# Recognising a Bacterial Peroxiredoxin with a Helical Minibinder

A surface of small side chains, exposed backbone and scattered positive charges poses a delicate chemical problem, because a partner must cover its nonpolar patches while repaying every polar group that it strips of water. Here that surface belongs to a bacterial thioredoxin-dependent peroxiredoxin, an enzyme that reduces peroxides, and the partner is a 63-residue minibinder. All structures and binding outcomes below are computed, not measured.

Target sequence: MALNVGDKAPAFSAKDANGNTVSLAGLSGKKFVIYFYPKDDTPGCTKEACSFRDNWGTYRAQGIEVYGVSRDDAASHQAFASKYELPFSLLVDTDGSLSRAFDVDGGGYAKRVTFIVGPDGTIEQVYTTVNTATHATDILETIGA

Starting binder: MVLDITYREYKIMMAIVKELMEIADRNKGSKAGRRLLGHLYKMDDILVMTEHELKKNPAWLKQ

The predicted pose of the binder on its target:
């Protein structure tokens, strides 16, 4: 069930590390990045998160929301975000329902895949090959920012 | 891919990936540095998959 550019993003509702609900319906009218990664606080996942952190001002200026997703629990996300001062939300997907909805479930972890979703819920870009050090800027270059 | 390694070997490999990523990041302006980063993030993914599968046997954590 591969998701392609032009498809509607699957409906979802998930909690961030602080218990706030984030849903596709709630993001209507907003462009957002939802990026899946295998595990908090590994070297690769840290580089990826820090890429978004280091470019956060540009994402905010363009009205682009950023959400990271892994199967780690809220406590793990809180520690990860605190350790690296991540300014964007990490969504809790412990049961894997979000990863399965986006077809990125790796059998106990989320595969490293990034989706750009437009204001009408349409998938505008899919990244299955990620350079974790440059990912946030690579996305901005692709969308012409 | 799941590697056939002990927990001690896993920890050593993760430490190596971390150190090499720091070096590669300082050199990301070059093709060589970017290639190394690409290899290292693949290794990070393999090690995460390996830990997930092998820790299903709790005795692995004592190896």
């Amino acid at each position: 069930m591969a998701l392609n550019v032009g498809d509607k993003a699957p409906a979802f509702s998930a909690k961030d590390a602080n218990g706030n609900t984030v849903s596709l319906a709630g993001l209507s009218g907003k462009k957002f990045v939802i990026y899946f990664y295998p595990k908090d606080d590994t070297p690769g996942c840290t580089k990826e998160a820090c890429s978004f952190r280091d470019n956060w001002g540009t994402y905010r200026a363009q009205g682009i929301e950023v959400y990271g997703v892994s199967r780690d629990d809220a406590a793990s996300h809180q520690a990860f975000a605190s350790k690296y001062e991540l300014p964007f939300s990490l969504l809790v997907d412990t049961d894997g329902s979000l990863s399965r909805a986006f077809d990125v479930d790796g059998g106990g972890y989320a595969k490293r895949v990034t989706f750009i979703v437009g204001p009408d819920g349409t998938i505008e870009q899919v990244y299955t090959t990620v350079n974790t050090a440059t990912h946030a800027t690579d996305i901005l270059e692709t969308i012409g920012a | 891919m799941v590697l056939d390694i002990t927990y001690r070997e896993y920890k050593i490999m993760m430490a190596i990936v971390k150190e090499l990523m720091e070096i590669a990041d300082r050199n990301k302006g070059s093709k060589a540095g970017r290639r190394l980063l690409g290899h290292l993030y693949k290794m990070d993914d393999i090690l995460v998959m390996t830990e997930h599968e092998l820790k299903k046997n709790p005795a692995w954590l004592k190896q």

In the starting model, the binder's first helix lays Met14, Val17, Lys18 and Met21 against target Pro43, while its Asp25 pairs with target Lys47. The second helix presents Asp44 and Asp45 to target Arg112, and Glu51 to target Lys39. Each mutant is made from, and compared with, the best design so far, called the parent.

## 1. Met14→Arg and Val17→Leu

Assessed for binding, the mutant carrying Met14→Arg and Val17→Leu is predicted to hold the target less strongly than the parent. Both original residues touch target Pro43, and Met14 also meets target Thr42. The mutant cannot be placed reliably. A charged arginine may suit the proline ring poorly, but its effect is not separable from the leucine's. The parent is retained.

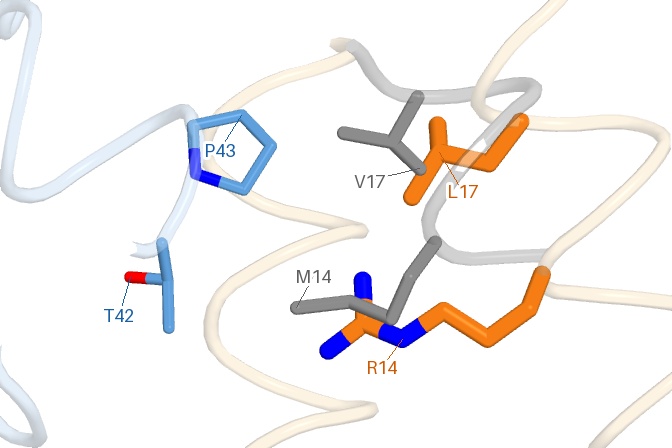
Met14→Arg and Val17→Leu beside target Thr42 and Pro43, with old side chains in gray, new ones in orange and target residues in blue. Here and below, any dashes link polar atoms that lie close in one sampled model; the description keeps to bonds found in a majority of the models.

## 2. Glu22→Asp and Val48→Ile

Taken together, Glu22→Asp and Val48→Ile may well tighten binding, according to the prediction. On the first helix, Glu22 has no lasting partner, whereas Asp22 forms a salt bridge with target Lys47. On the second, Ile48 meets target Pro38, Lys39 and Thr42 as valine does, perhaps fitting more snugly with its extra carbon. Binder Tyr41 trades contact with target Arg112 for Asn131, and binder Asp44 now touches target Pro43. Either substitution could supply the gain, and both pass into the new parent.

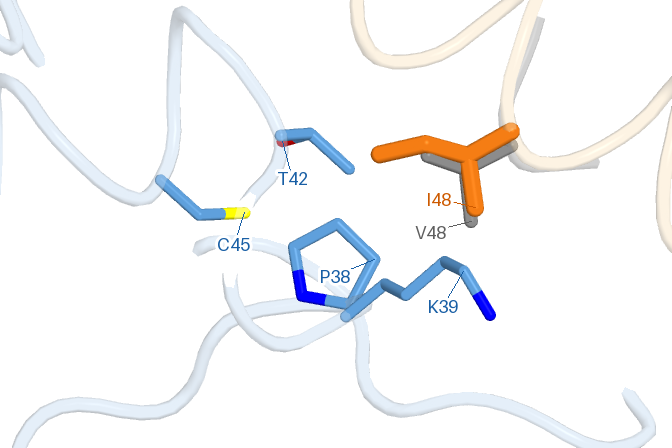
Val48→Ile with target Pro38, Lys39, Thr42 and Cys45.

## 3. Met14→Phe and Asp44→Glu

The computed affinity conferred by Met14→Phe and Asp44→Glu trails far behind the parent's. Binder Asp44 hydrogen-bonds to target Thr42 and the backbone of target Gly44, and pairs with target Arg112. Lengthening it while placing a rigid ring near target Pro43 might disturb both helices' footing. No dependable complex emerges to show this, and the pair is dropped.

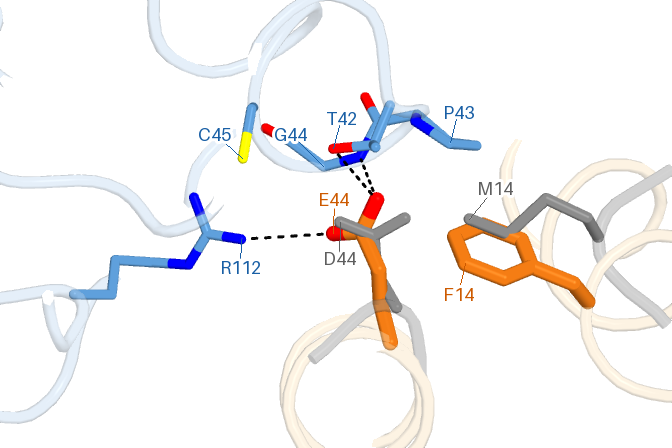
Met14→Phe and Asp44→Glu with target Thr42, Pro43, Gly44 and Arg112.

## 4. Met14→Phe

With Met14→Phe alone, predicted binding goes down sharply. Flexible methionine can mould itself to target Thr42 and Pro43, whereas the phenylalanine mutant finds no convincing position. This parent apparently cannot accommodate the ring, which could be enough to explain the preceding loss. Methionine stays.

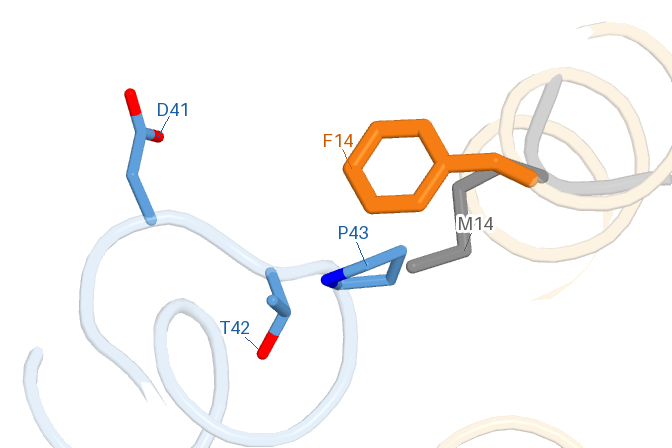
Met14→Phe beside target Asp41, Thr42 and Pro43.

## 5. Asp44→Glu

The Asp44→Glu mutant is modelled as binding less strongly than the parent. Glutamate keeps the bonds to target Arg112 and the Gly44 backbone but loses the one to target Thr42. Binder Leu37 and Tyr41 also cease to rest on target Ala133 and Val130, respectively, suggesting that the added methylene displaces the second helix. The parent stands.

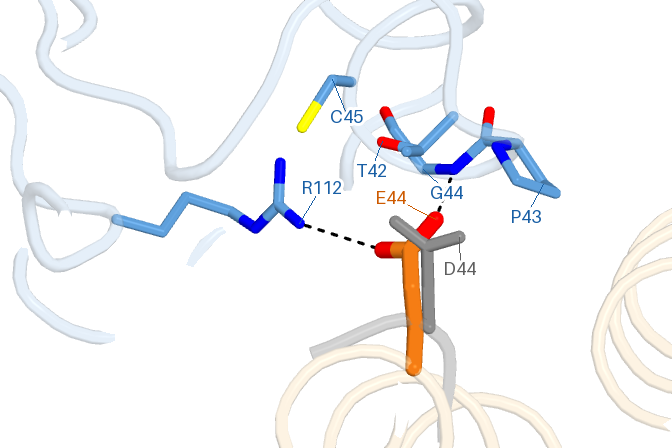
Asp44→Glu with target Thr42, Gly44, Cys45 and Arg112.

## 6. Met14→His and His52→Glu

As a pair, Met14→His and His52→Glu may well leave binding far looser, the model indicates. The first puts a polar ring where methionine covers target Thr42 and Pro43. The second puts a charge where histidine, late in the second helix, lies against target Gly108. Either could be costly to remove from water, but without a trustworthy complex the cause remains open. Neither is kept.

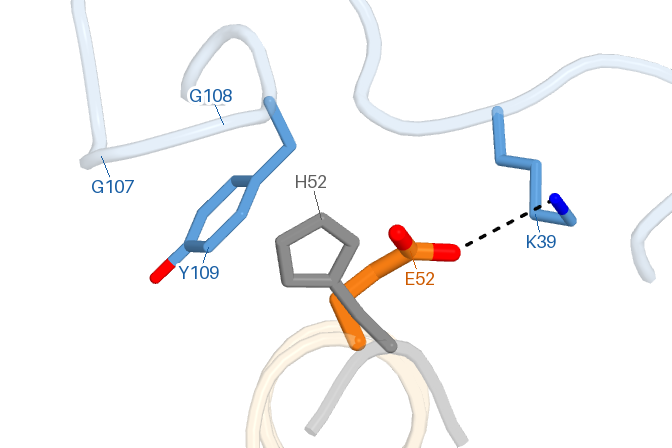
His52→Glu near target Lys39, Gly107, Gly108 and Tyr109.

## 7. Tyr41→Leu and Ile48→His

The affinity predicted for Tyr41→Leu with Ile48→His falls far short of the parent's. On the second helix, Tyr41 lies along target Val130, Asn131 and Thr132 and hydrogen-bonds to the Val130 backbone, which a leucine side chain cannot do. Histidine, flat and polar, is an unlikely replacement for isoleucine beside target Pro38. The mutant's placement is too uncertain to apportion the loss, and the parent remains.

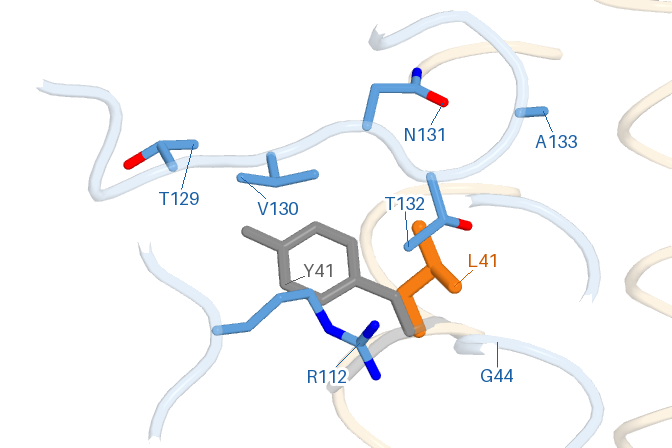
Tyr41→Leu, overlaid on the parent's pose, with target Arg112, Val130, Asn131 and Thr132.

## 8. Asp25→Glu and His52→Phe

With Asp25→Glu and His52→Phe, computed binding goes down. Phe52 adds target Tyr109 to the existing Gly108 contact, but Glu25 only grazes target Lys47 and Ala133, forfeiting aspartate's salt bridge. Binder Asp44 also loses its hydrogen bond to target Thr42 and its packing against Gly44, and binder Ile48 leaves target Lys39. These losses plausibly outweigh the aromatic contact, and the mutant is set aside.

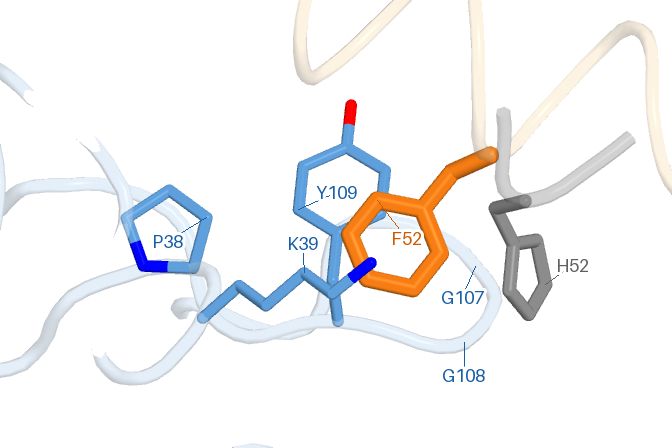
His52→Phe with target Pro38, Lys39, Gly108 and Tyr109.

## 9. Met14→Phe and Tyr41→Ala

When Met14→Phe and Tyr41→Ala are assessed together, the mutant is predicted to bind far more strongly than the parent. Phe14 takes over methionine's contacts with target Thr42 and Pro43. Ala41 gives up tyrosine's hydrogen bond and its hold on target Val130 to Thr132, touching target Arg112 instead, while binder Asp25 reaches target Ala133.

This design differs from mutant 4 only at position 41, so alanine is what rescues the phenylalanine-bearing binder. Removing the bulky tyrosine may let the helices settle in a way that accommodates the ring. Alanine's effect alongside Met14 is untested. Both substitutions enter the new parent.

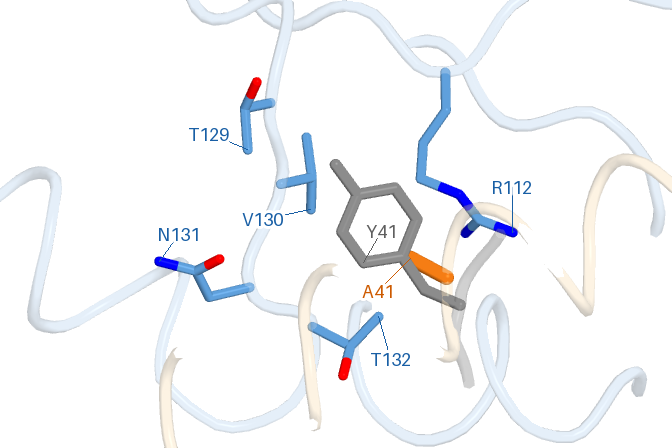
Tyr41→Ala with target Arg112, Val130, Asn131 and Thr132.

## 10. Asp22→Glu

Taken alone, Asp22→Glu may well bind about as tightly as the parent, by the model's estimate. Both acids reach target Lys47 in this setting, probably because the flexible lysine tolerates the difference in length. Asp22 is retained.

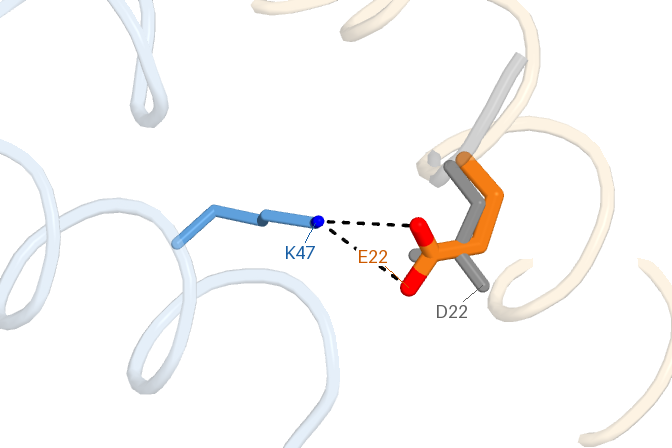
Asp22→Glu beside target Lys47.

## 11. Phe14→Asp

The expected affinity with Phe14→Asp trails the parent's by a wide margin. A small carboxylate replaces the ring covering target Thr42 and Pro43, and no reliable complex results. Lost nonpolar contact and the cost of burying a charge are likely causes. Phenylalanine stays.

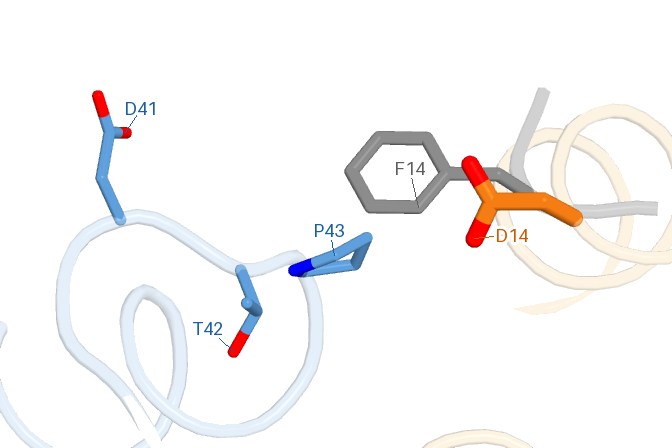
Phe14→Asp with target Asp41, Thr42 and Pro43.

## 12. Ile48→Leu

With Ile48→Leu, modelled binding drops steeply. Leucine still meets target Pro38, Lys39 and Thr42, although binder Val17 and Ala41 lose touch with target Pro43 and Arg112, respectively. The contacts scarcely explain so large a fall. Branching next to the backbone, which isoleucine shares with the original valine, may matter to the fit. Isoleucine is kept.

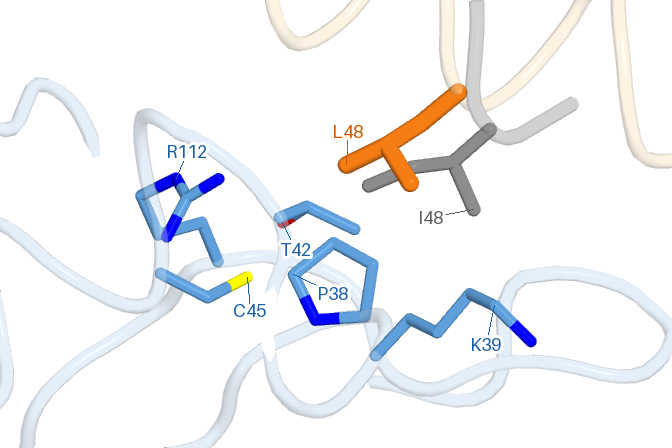
Ile48→Leu with target Pro38, Lys39, Thr42 and Arg112.

## 13. Asp22→Glu and Met49→Leu

The mutant with Asp22→Glu and Met49→Leu is computed to bind less strongly than the parent. Glu22 preserves the salt bridge to target Lys47, and Leu49 on the second helix still leans on target Tyr109, but binder Val17 slips off target Pro43. Since Asp22→Glu alone is neutral, leucine is the likelier cause, perhaps following the aromatic ring less closely than methionine. The parent is unchanged.

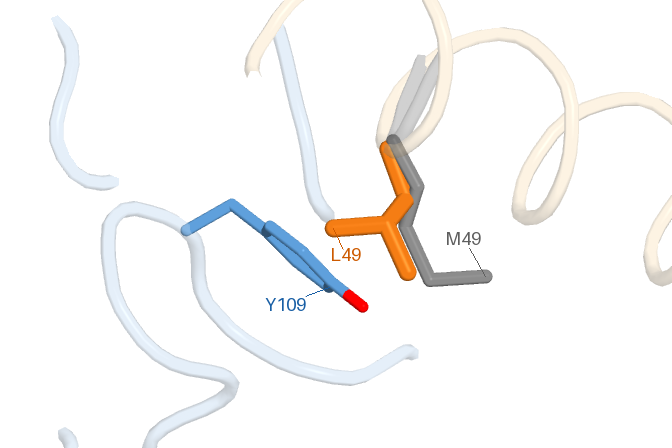
Met49→Leu beside target Tyr109.

## 14. Asp25→His and Ile48→Glu

In combination, Asp25→His and Ile48→Glu may well weaken binding greatly, as modelled. Histidine removes an acid paired with target Lys47, while glutamate brings charge to the nonpolar contact with target Pro38, Lys39 and Thr42. Either could account for the lack of a well-defined complex, and both are discarded.

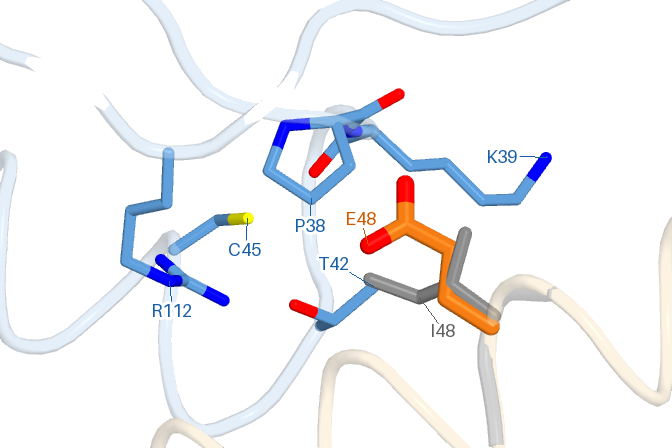
Ile48→Glu, overlaid on the parent's pose, with target Pro38, Lys39 and Thr42.

## 15. Asp44→Ala

The predicted affinity conferred by Asp44→Ala lies far below the parent's. Here the binder's aspartate accepts hydrogen bonds from target Thr42 and the backbone of target Gly44 and Cys45, besides pairing with target Arg112. Alanine can do none of this, and the mutant has no settled placement. The carboxylate appears to be an anchor, well suited to the exposed amides at the start of a target helix. Alanine is rejected.

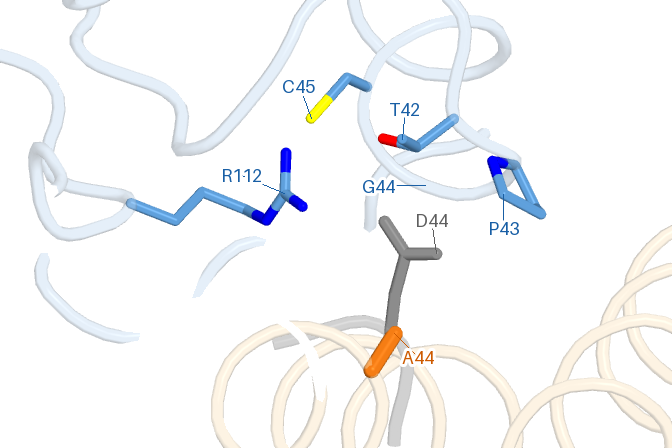
Asp44→Ala with target Thr42, Gly44, Cys45 and Arg112.

## 16. Asp44→Glu

With Asp44→Glu in the present parent, predicted binding goes up. Glutamate retains the bonds to target Thr42, Arg112 and the Gly44 backbone, while giving up the Cys45 bond and the packing against target Pro43 and Gly44. Binder Val17 also leaves target Pro43. In return, binder Lys42 settles against target Thr129, hydrogen-bonding to it and to the backbone of target Thr128.

The same substitution is unfavourable in mutant 5, where the binder has Met14 and Tyr41. With Phe14 and Ala41, the longer acid may hold its site while letting the second helix reach new partners. Glu44 is carried forward.

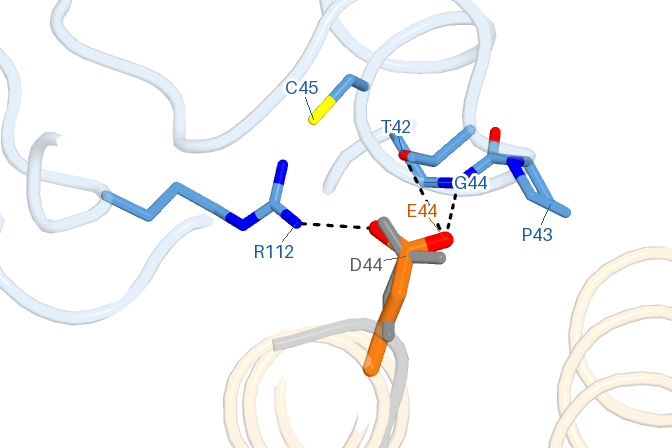
Asp44→Glu among target Thr42, Pro43, Gly44, Cys45 and Arg112.

## 17. Phe14→Asn and Ile48→Arg

Assessed against the parent, the mutant with Phe14→Asn and Ile48→Arg is expected to bind far less strongly. Asparagine replaces the ring on target Pro43, and arginine brings positive charge to isoleucine's place near target Lys39 and Arg112. Poorer packing and repulsion are both plausible, though no credible complex is available to distinguish them. Neither substitution is adopted.

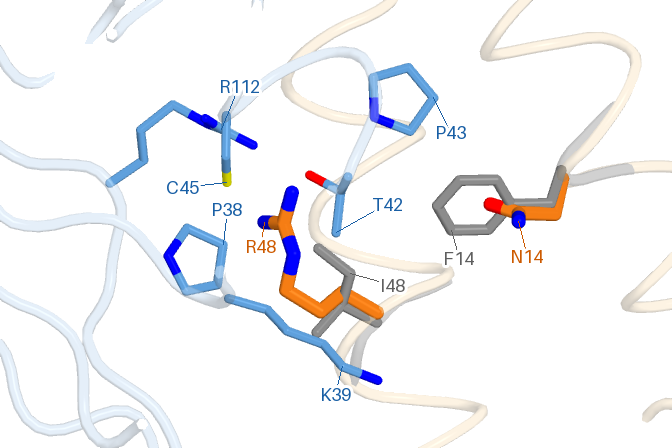
Phe14→Asn and Ile48→Arg, overlaid on the parent's pose, with target Pro38, Lys39, Pro43 and Arg112.

## What the target asks of a binder

The best design carries Met14→Phe, Glu22→Asp, Tyr41→Ala, Asp44→Glu and Val48→Ile. It is predicted to bind far better than the start, and its interface is modelled with confidence.

Final binder: MVLDITYREYKIMFAIVKELMDIADRNKGSKAGRRLLGHLAKMEDILIMTEHELKKNPAWLKQ

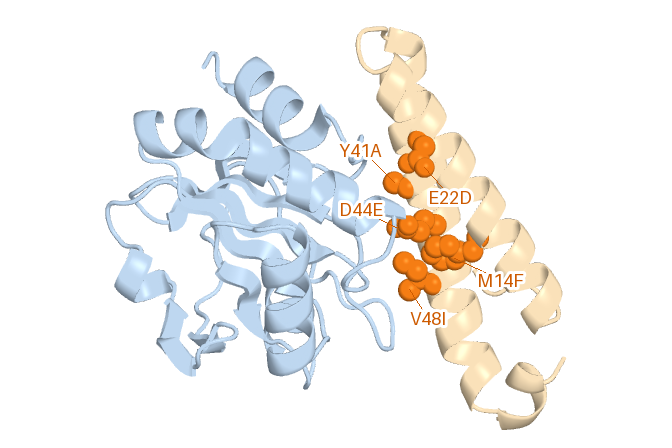
The whole final complex, with the target in pale blue, the binder in pale orange and side chains that differ from the start as orange spheres.

The predictions favor a carboxylate at binder position 44, engaging target Thr42, Arg112 and the Gly44 backbone. Further binder acids match the surrounding charges: Asp45 with target Arg112, Glu51 with target Lys39, and Asp25 plus either acid at 22 with target Lys47. At the edge, binder Lys42 bonds to target Thr129 and binder Arg34 pairs with target Glu141.

They also favor closely fitted nonpolar side chains on the binder: Phe14 and Met21 over target Pro43, Ile48 against target Pro38, Lys39 and Thr42, and probably methionine at 49 on target Tyr109. Alanine at 44 and leucine at 48 are best avoided. So are polar or charged residues at 14 and 48, although only Asp14 is tested on its own.

Above all, the predicted preferences depend on one another. Phenylalanine at 14 is favored with a small alanine at 41 but not with tyrosine, and glutamate surpasses aspartate at 44 only once that pair is in place.